Mutational analysis of a nanobody against RNase P component 2

The site on RNase P component 2, from unclassified Candidatus Hadarchaeia, posed a mixed chemical problem: a binder had to accommodate a helix bearing tryptophan and histidine rings amid charged, mostly basic, side chains. All structures and binding effects described here were computed predictions, not laboratory measurements.

Target sequence, possibly a single domain: MRRKRRYIAFEFMGEASKREISWAINHVLHARKMEVDKTMLKLVLYDTDSRRGLLRCGHKQVNEVKAAMLSIKKIGGKEASFVILGVSGTVKAAKRKFLAPA

Starting nanobody: QVQLVESGGGLVQAGGSLRLSCAASERTISDYNMGWFRQAPGKEREFVAAINWSGRYTDYADSVKGRFTISRDNNKNTISLQMNSLKPEDTAVYYCAAGDPEGYYGPPESYDHWGQGTQVTVSS

The two are predicted to dock like this:
């Protein structure tokens, strides 16, 4: 089956950089040993001012990846949480629907 | 392009220790997640350890936890793998790799830059 990408739009509550958020998500997925297409997984966008971003993953793993993000309660010893804003097939659509200027 | 060269491999008896080093050049490693992978004859390359760009976070394969320690020195542009309590099943070519900090660190496909490898042989 052809690999299709999905973009999970989220808001992050806590103190962490883009790279720290990416590491935390990847660590949870690695620890859960889920069948995730890990070559498609990438934090493609994160704005530190709005605390909103886009996580790319394979279309078959969206629910598992969302569950992993929602399971995160701490990053770097500090409280953290994610709010899922929505899912889109492209970055452009995700920005328009979920990351519109505040 | 970052270039990676491993060193420190060799022959060691079971129960022994070995320290691998990976020297980076052309670019600093401060913008990369770094990893160690290994490949035994007839097997797929497998994840051993990873360390994030800042050195604050690490992860290990279950088979090496408690025995191996990954570290990095961004000032010397090196990463290391301290291997203790070595077993014959640790015998493999060990590879140093560098990958995008916003990408996944587990699979070899997430790493863009690889060393040529160093042989570790653990005799019984």

Residues were numbered sequentially along each chain, not by an antibody scheme. Each mutant was built on and compared with the current lead, the best design up to that point, beginning with the starting nanobody. All mutations were in the binder.

(1) Serine was put in place of Pro101 and leucine in place of Tyr105, both in CDR3. The proline had rested against target Arg19, while the tyrosine had contacted target Trp23 and Asn26 and hydrogen-bonded to His27. Predicted binding went down relative to the starting nanobody. No reliable bound arrangement emerged, so lost loop rigidity and lost aromatic packing both remained possible causes.

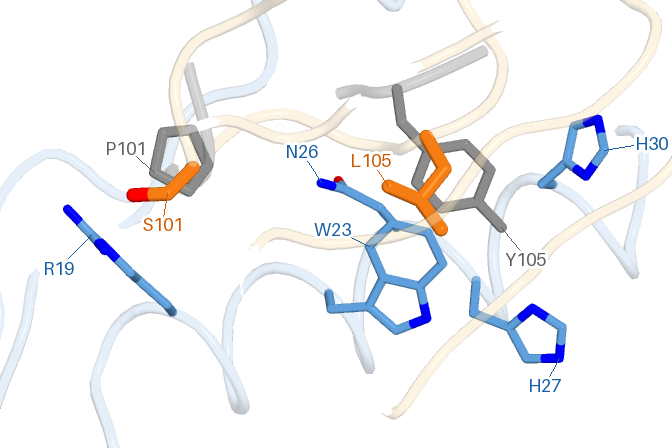
Serine in place of Pro101 and leucine in place of Tyr105, overlaid on the earlier pose, with old side chains gray, new ones orange and target Arg19, Trp23, Asn26, His27 and His30 blue. Throughout, dashed lines are the polar contacts of just the one model drawn; only those that persist from model to model count as bonds in the text.

(2) Threonine in place of Ser30 in CDR1 was combined with leucine in place of Asp59 in CDR2. The serine had only grazed target Arg19, whereas the aspartate had hydrogen-bonded to target His30. This mutant showed diminished binding in the prediction, and its contacts were uncertain. Leucine's inability to form that hydrogen bond was a plausible, though unisolated, cause.

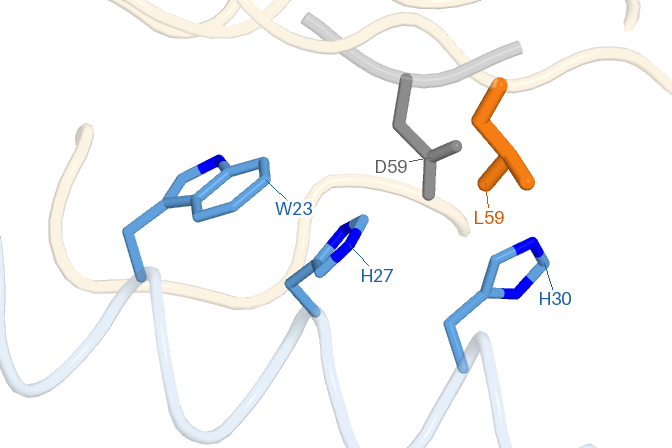
Leucine in place of Asp59, near target Trp23, His27 and His30.

(3) Valine went in place of Ala50 in CDR2 and tyrosine in place of Glu102 in CDR3. The alanine had scarcely reached target Trp23. The glutamate had lain against target Lys18 and Arg19, with a salt bridge to the latter and backbone hydrogen bonds to target Ser22 and Leu43. The mutant was predicted to bind better and became the current lead. Val50 now packed against target Trp23, and Tyr102 lay against target Lys18, Arg19 and Lys42 with both backbone bonds intact. Nearby, binder Tyr104 gained a backbone bond to target Leu41. Added packing apparently outweighed the lost salt bridge, although neither mutation could be credited alone.

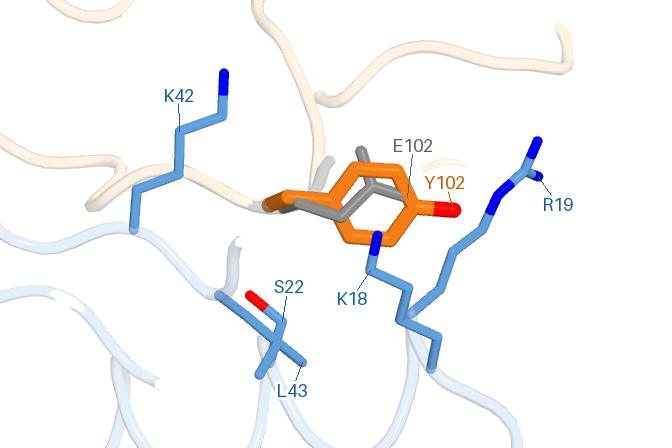
Tyrosine in place of Glu102, with target Lys18, Arg19, Ser22, Lys42 and Leu43.

(4) This mutant carried threonine in place of Val50, which had contacted target Trp23, and leucine in place of Pro101, which had touched target Arg19 and bonded through its backbone to Ser22. When these entered the current lead, modelled binding was weakened. The complex was poorly defined; added polarity beside the target's indole ring or a looser CDR3 may have been responsible.

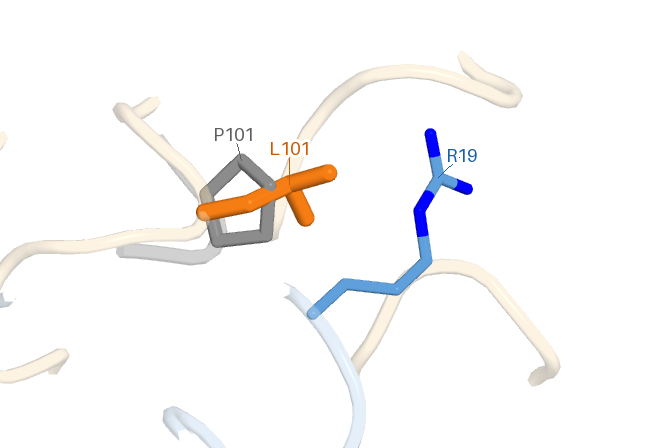
Leucine in place of Pro101, beside target Arg19.

(5) Aspartate was tested alone in place of Tyr102, which had lain against target Lys18, Arg19 and Lys42. The mutation amounted to a loss for predicted binding. Asp102 kept both backbone bonds and the target Lys42 contact and formed a salt bridge with target Lys18, but no longer packed against Arg19. Binder Tyr104 also lost its backbone bond to target Leu41. This basic patch seemed to reward a broad ring lying along its long side chains more than a short, oppositely charged group.

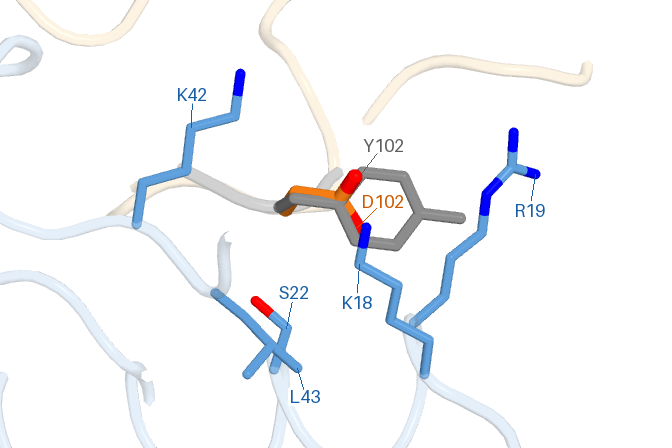
Aspartate in place of Tyr102, with target Lys18, Arg19, Ser22, Lys42 and Leu43.

(6) Methionine in place of Tyr102, at that same patch, was paired with aspartate in place of Tyr104. The latter CDR3 tyrosine had contacted target Asn26, His30, Lys38 and Leu41, hydrogen-bonding to all but Asn26. For this pair, computed binding was far lower, and no dependable complex was obtained. Removing both rings probably stripped away much of the loop's packing surface.

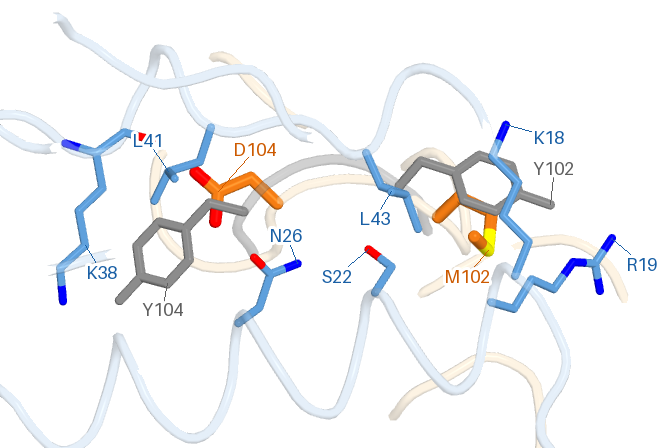
Methionine in place of Tyr102 and aspartate in place of Tyr104, overlaid on the earlier pose near target Lys18, Arg19, Asn26, Lys38 and Leu41.

(7) Asparagine was put in place of Asp31 in CDR1 and arginine in place of Tyr105. The aspartate had formed a salt bridge with target Arg19, and the tyrosine had covered target Trp23, Asn26, His27 and His30. Predicted binding fell sharply against the current lead. New contacts could not be assigned, but losing an ion pair and adding positive charge near a basic surface were both plausible penalties.

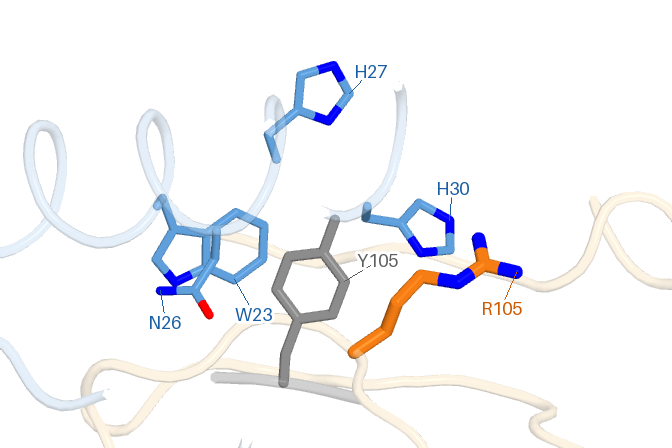
Arginine in place of Tyr105, facing target Trp23, Asn26, His27 and His30.

(8) Glycine in place of Tyr102 accompanied phenylalanine in place of Tyr104. The first tyrosine had lain on the target's basic patch, and the second had hydrogen-bonded to target His30 and Lys38. The mutant's modelled binding was diminished, with no trustworthy placement on the target. The missing ring and added flexibility at position 102, or the missing hydroxyl at 104, could have accounted for this.

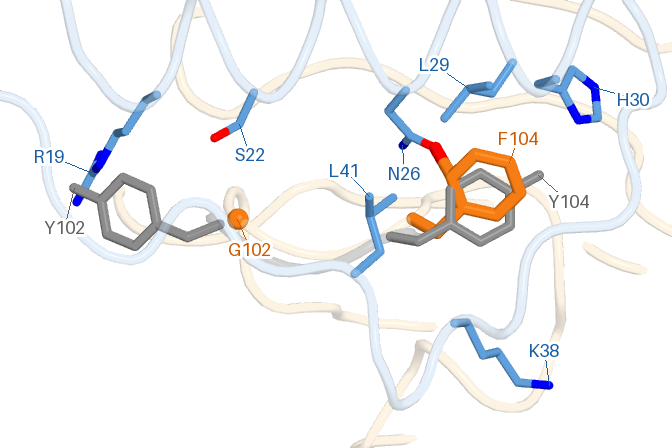
Glycine in place of Tyr102 and phenylalanine in place of Tyr104, near target Arg19, Ser22, Asn26, His30, Lys38 and Leu41.

(9) Valine went in place of Thr58, a CDR2 residue in marginal contact with target Trp23, and leucine in place of Tyr104, which had sat among target Asn26, His30, Lys38 and Leu41. The mutant was predicted to bind worse and was dropped. Its interface was unresolved. Hydrophobic bulk may have been an inadequate substitute for the tyrosine, although Val58 could also have contributed.

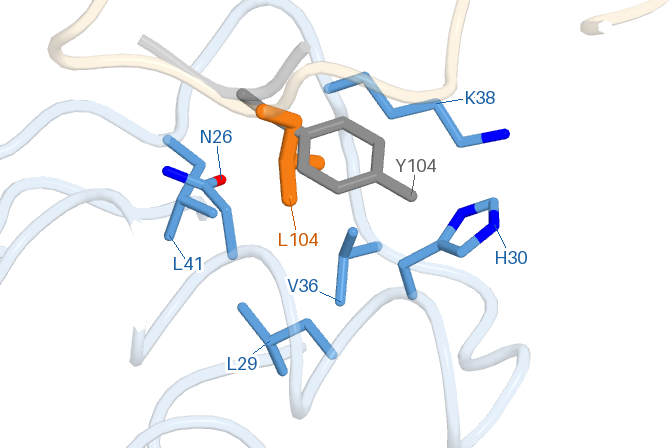
Leucine in place of Tyr104, among target Asn26, Leu29, His30, Val36, Lys38 and Leu41.

(10) Glutamate in place of Tyr57 in CDR2 was combined with arginine in place of Tyr105. Both tyrosines had leaned on target Trp23. With these mutations in the current lead, expected binding was greatly weakened, and no clear binding mode remained. Exchanging the tryptophan's aromatic neighbors for charged groups, which are costly to bury, was a likely reason.

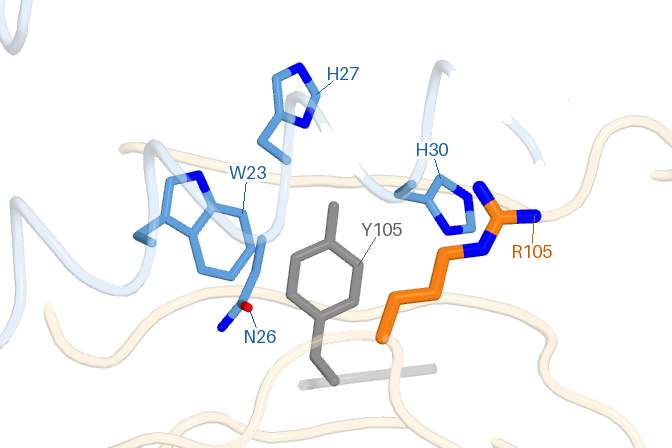
Arginine in place of Tyr105, overlaid on the earlier pose beside target Trp23, Asn26, His27 and His30.

(11) Leucine was tested in place of Gly106, a CDR3 residue with no consistent target contact. The mutation represented a gain for predicted binding and was carried forward. Leu106 packed against target His30 and Lys38, and binder Tyr104 reached target Leu29. Binder Asp59 gained a hydrogen bond to target His30, while some contacts lapsed, including the salt bridge from binder Asp100 to target Lys42. The leucine probably covered surface that glycine had left unused.

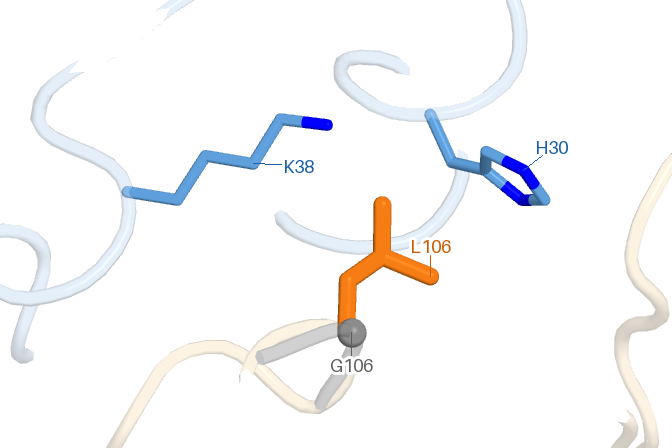
Leucine in place of Gly106, with target His30 and Lys38.

(12) Serine went in place of Asn33 in CDR1 and arginine in place of Ile51 in CDR2. The asparagine had packed against target Trp23, which the isoleucine had only brushed. For this mutant, predicted binding was much lower, and the geometry was indeterminate. Since the residue at position 51 usually faces a nanobody's core, arginine may have disturbed the fold, though shortening Asn33 could also have mattered.

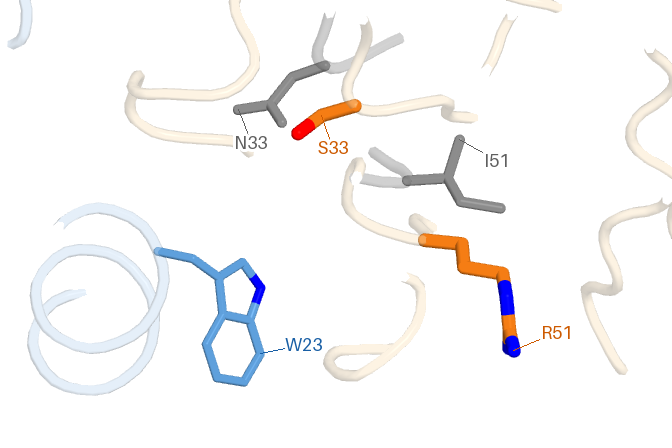
Serine in place of Asn33 and arginine in place of Ile51, near target Trp23.

(13) Valine was introduced alone in place of Tyr104. In the current lead, this tyrosine had contacted target Asn26, Leu29, Lys38 and Leu41 and hydrogen-bonded to the backbones of His30 and Leu41. Computed binding dropped steeply, leaving no credible bound arrangement. The short, branched valine presumably could not span the distance between these partners.

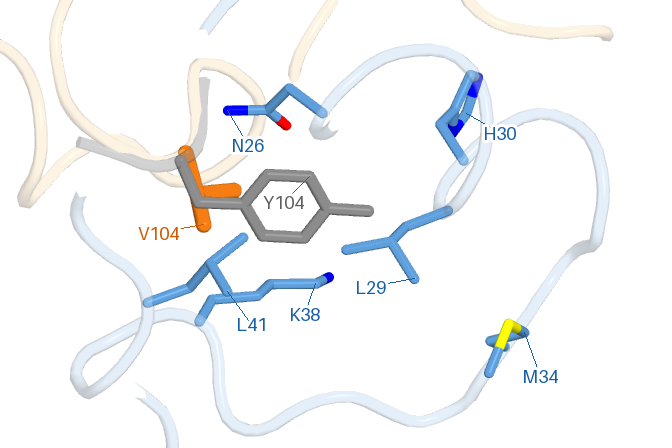
Valine in place of Tyr104, among target Asn26, Leu29, His30, Met34, Lys38 and Leu41.

(14) Glutamate was put in place of Tyr104, whose target neighbors had included both Lys38 and the nonpolar Leu29 and Leu41. This mutant's predicted binding was severely diminished, and its contacts could not be established. Any attraction to the lysine seemingly failed to repay the loss of the ring and the cost of a charge beside the leucines.

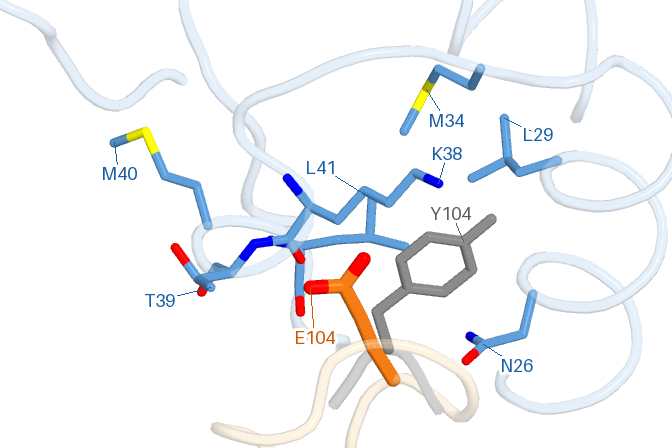
Glutamate in place of Tyr104, overlaid on the earlier pose near target Asn26, Leu29, Lys38 and Leu41.

(15) Alanine was restored in place of Val50, together with valine in place of Arg56 in CDR2. Val50 had pressed against target Trp23, and Arg56 had lightly touched target Gly76. The mutant was expected to bind far worse and was discarded. No convincing complex emerged. The result was consistent with useful packing by Val50, but did not separate that from the loss of the arginine.

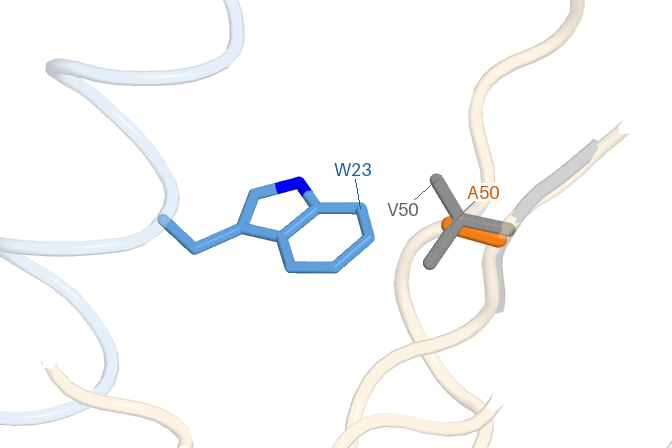
Alanine in place of Val50, beside target Trp23.

(16) Glutamate was tested in place of Leu106, which had rested on target His30 and Lys38. When it entered the current lead, modelled binding was greatly weakened, and the nanobody could not be placed reliably. Together with the earlier comparison against glycine, this suggested that the position benefited from nonpolar packing, despite the nearby positive charge.

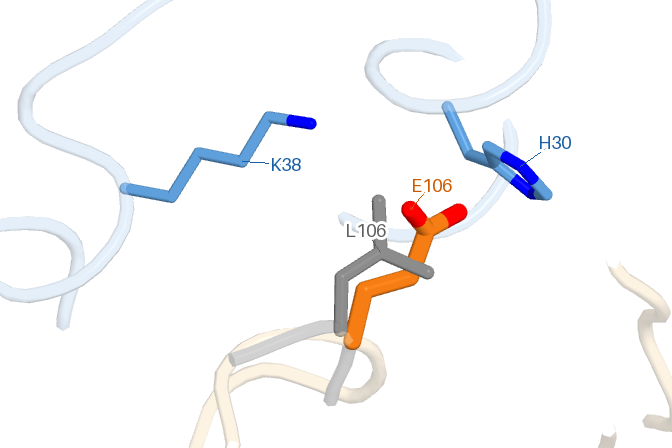
Glutamate in place of Leu106, overlaid on the earlier pose with target His30 and Lys38.

(17) Serine went in place of Asn52, a CDR2 residue lying against target Trp23. The mutation proved a gain for computed binding and was retained. Ser52 kept that contact, while binder Arg56 formed a salt bridge with target Glu20 and a hydrogen bond to the Gly76 backbone. Binder Tyr57 also bonded to target Glu20, although binder Tyr104 lost its backbone bond to target Leu41. The smaller side chain may have let its CDR2 neighbors settle closer.

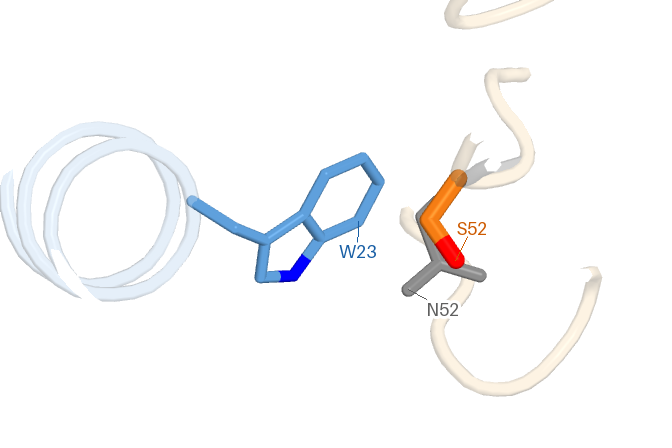
Serine in place of Asn52, beside target Trp23.

(18) Aspartate in place of Trp53 in CDR2 was paired with glycine in place of Ser110 in CDR3. The tryptophan had covered target Arg19, Glu20 and Trp23, and the serine had just skimmed target Lys38. For this pair, predicted binding was higher, and the mutant became the current lead. Asp53 formed a salt bridge with target Arg19, Gly110 made no persistent contact, and binder Arg56 lost its bond to target Gly76. The ion pair plausibly repaid the lost packing, but an effect of glycine on loop shape was not excluded.

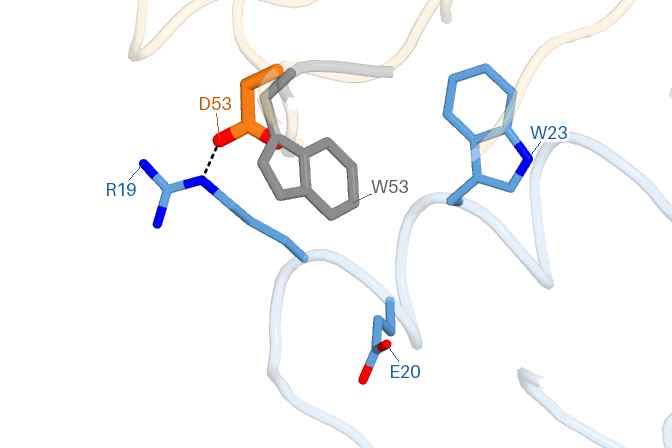
Aspartate in place of Trp53, with target Arg19, Glu20 and Trp23.

(19) Glycine was introduced in place of Tyr105, which had packed against target Trp23 and Asn26 and hydrogen-bonded to Asn26 and the His27 backbone. Predicted binding went far down relative to the current lead, with no well-defined complex. This single mutation pointed to the tyrosine as an anchor, although added backbone flexibility may have compounded the loss.

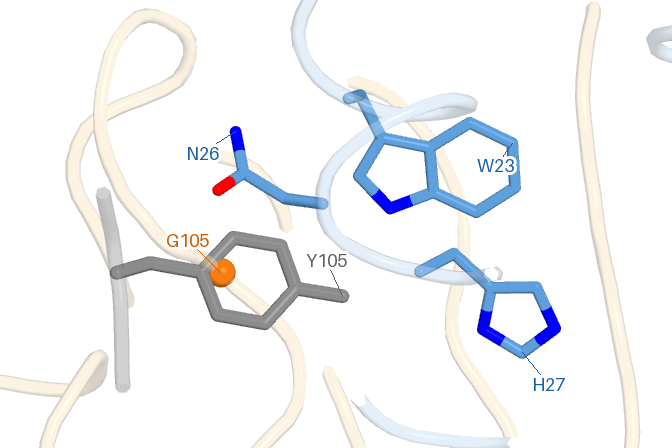
Glycine in place of Tyr105, facing target Trp23, Asn26 and His27.

Mutant 18 was the best design overall and was predicted to bind far better than the starting nanobody. It had accumulated Val50, Ser52, Asp53, Tyr102, Leu106 and Gly110.

Final nanobody: QVQLVESGGGLVQAGGSLRLSCAASERTISDYNMGWFRQAPGKEREFVAVISDSGRYTDYADSVKGRFTISRDNNKNTISLQMNSLKPEDTAVYYCAAGDPYGYYLPPEGYDHWGQGTQVTVSS

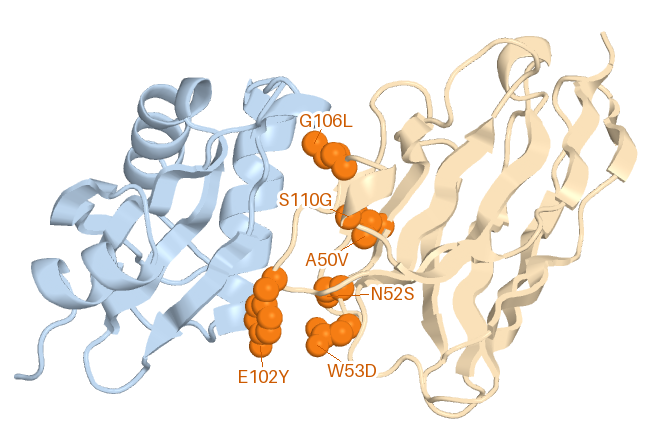
The whole final complex, with the target pale blue, the binder pale orange and side chains that differ from the start as orange spheres.

Overall, the predictions favored an aromatic and nonpolar CDR3 core: Tyr102 along target Lys18 and Arg19, Tyr104 against target Val36 and Leu41, Tyr105 over target Trp23 and Asn26, and Leu106 on target His30. The backbone of binder residues 101 to 105 added hydrogen bonds to target Ser22, Asn26, Leu41 and Leu43. Around target Trp23, the preferred binder offered compact side chains at Asn33, Val50 and Ser52 alongside the ring of Tyr57. Complementary charges surrounded this core, with binder Asp31 and Asp53 facing target Arg19, Arg56 facing target Glu20, framework Asp62 facing target Lys33, and Asp100 again paired with target Lys42. Binder Asp59 supplied a hydrogen bond to target His30.

The predictions disfavored acidic residues at binder positions 102, 104 and 106, even with target lysines close by, and small replacements for Tyr104 or Tyr105. Paired mutations argued more tentatively against replacing Pro101 or introducing arginine at 51 or 105. The favored binder met this basic site with rings and nonpolar packing at the center and kept its charges for the rim.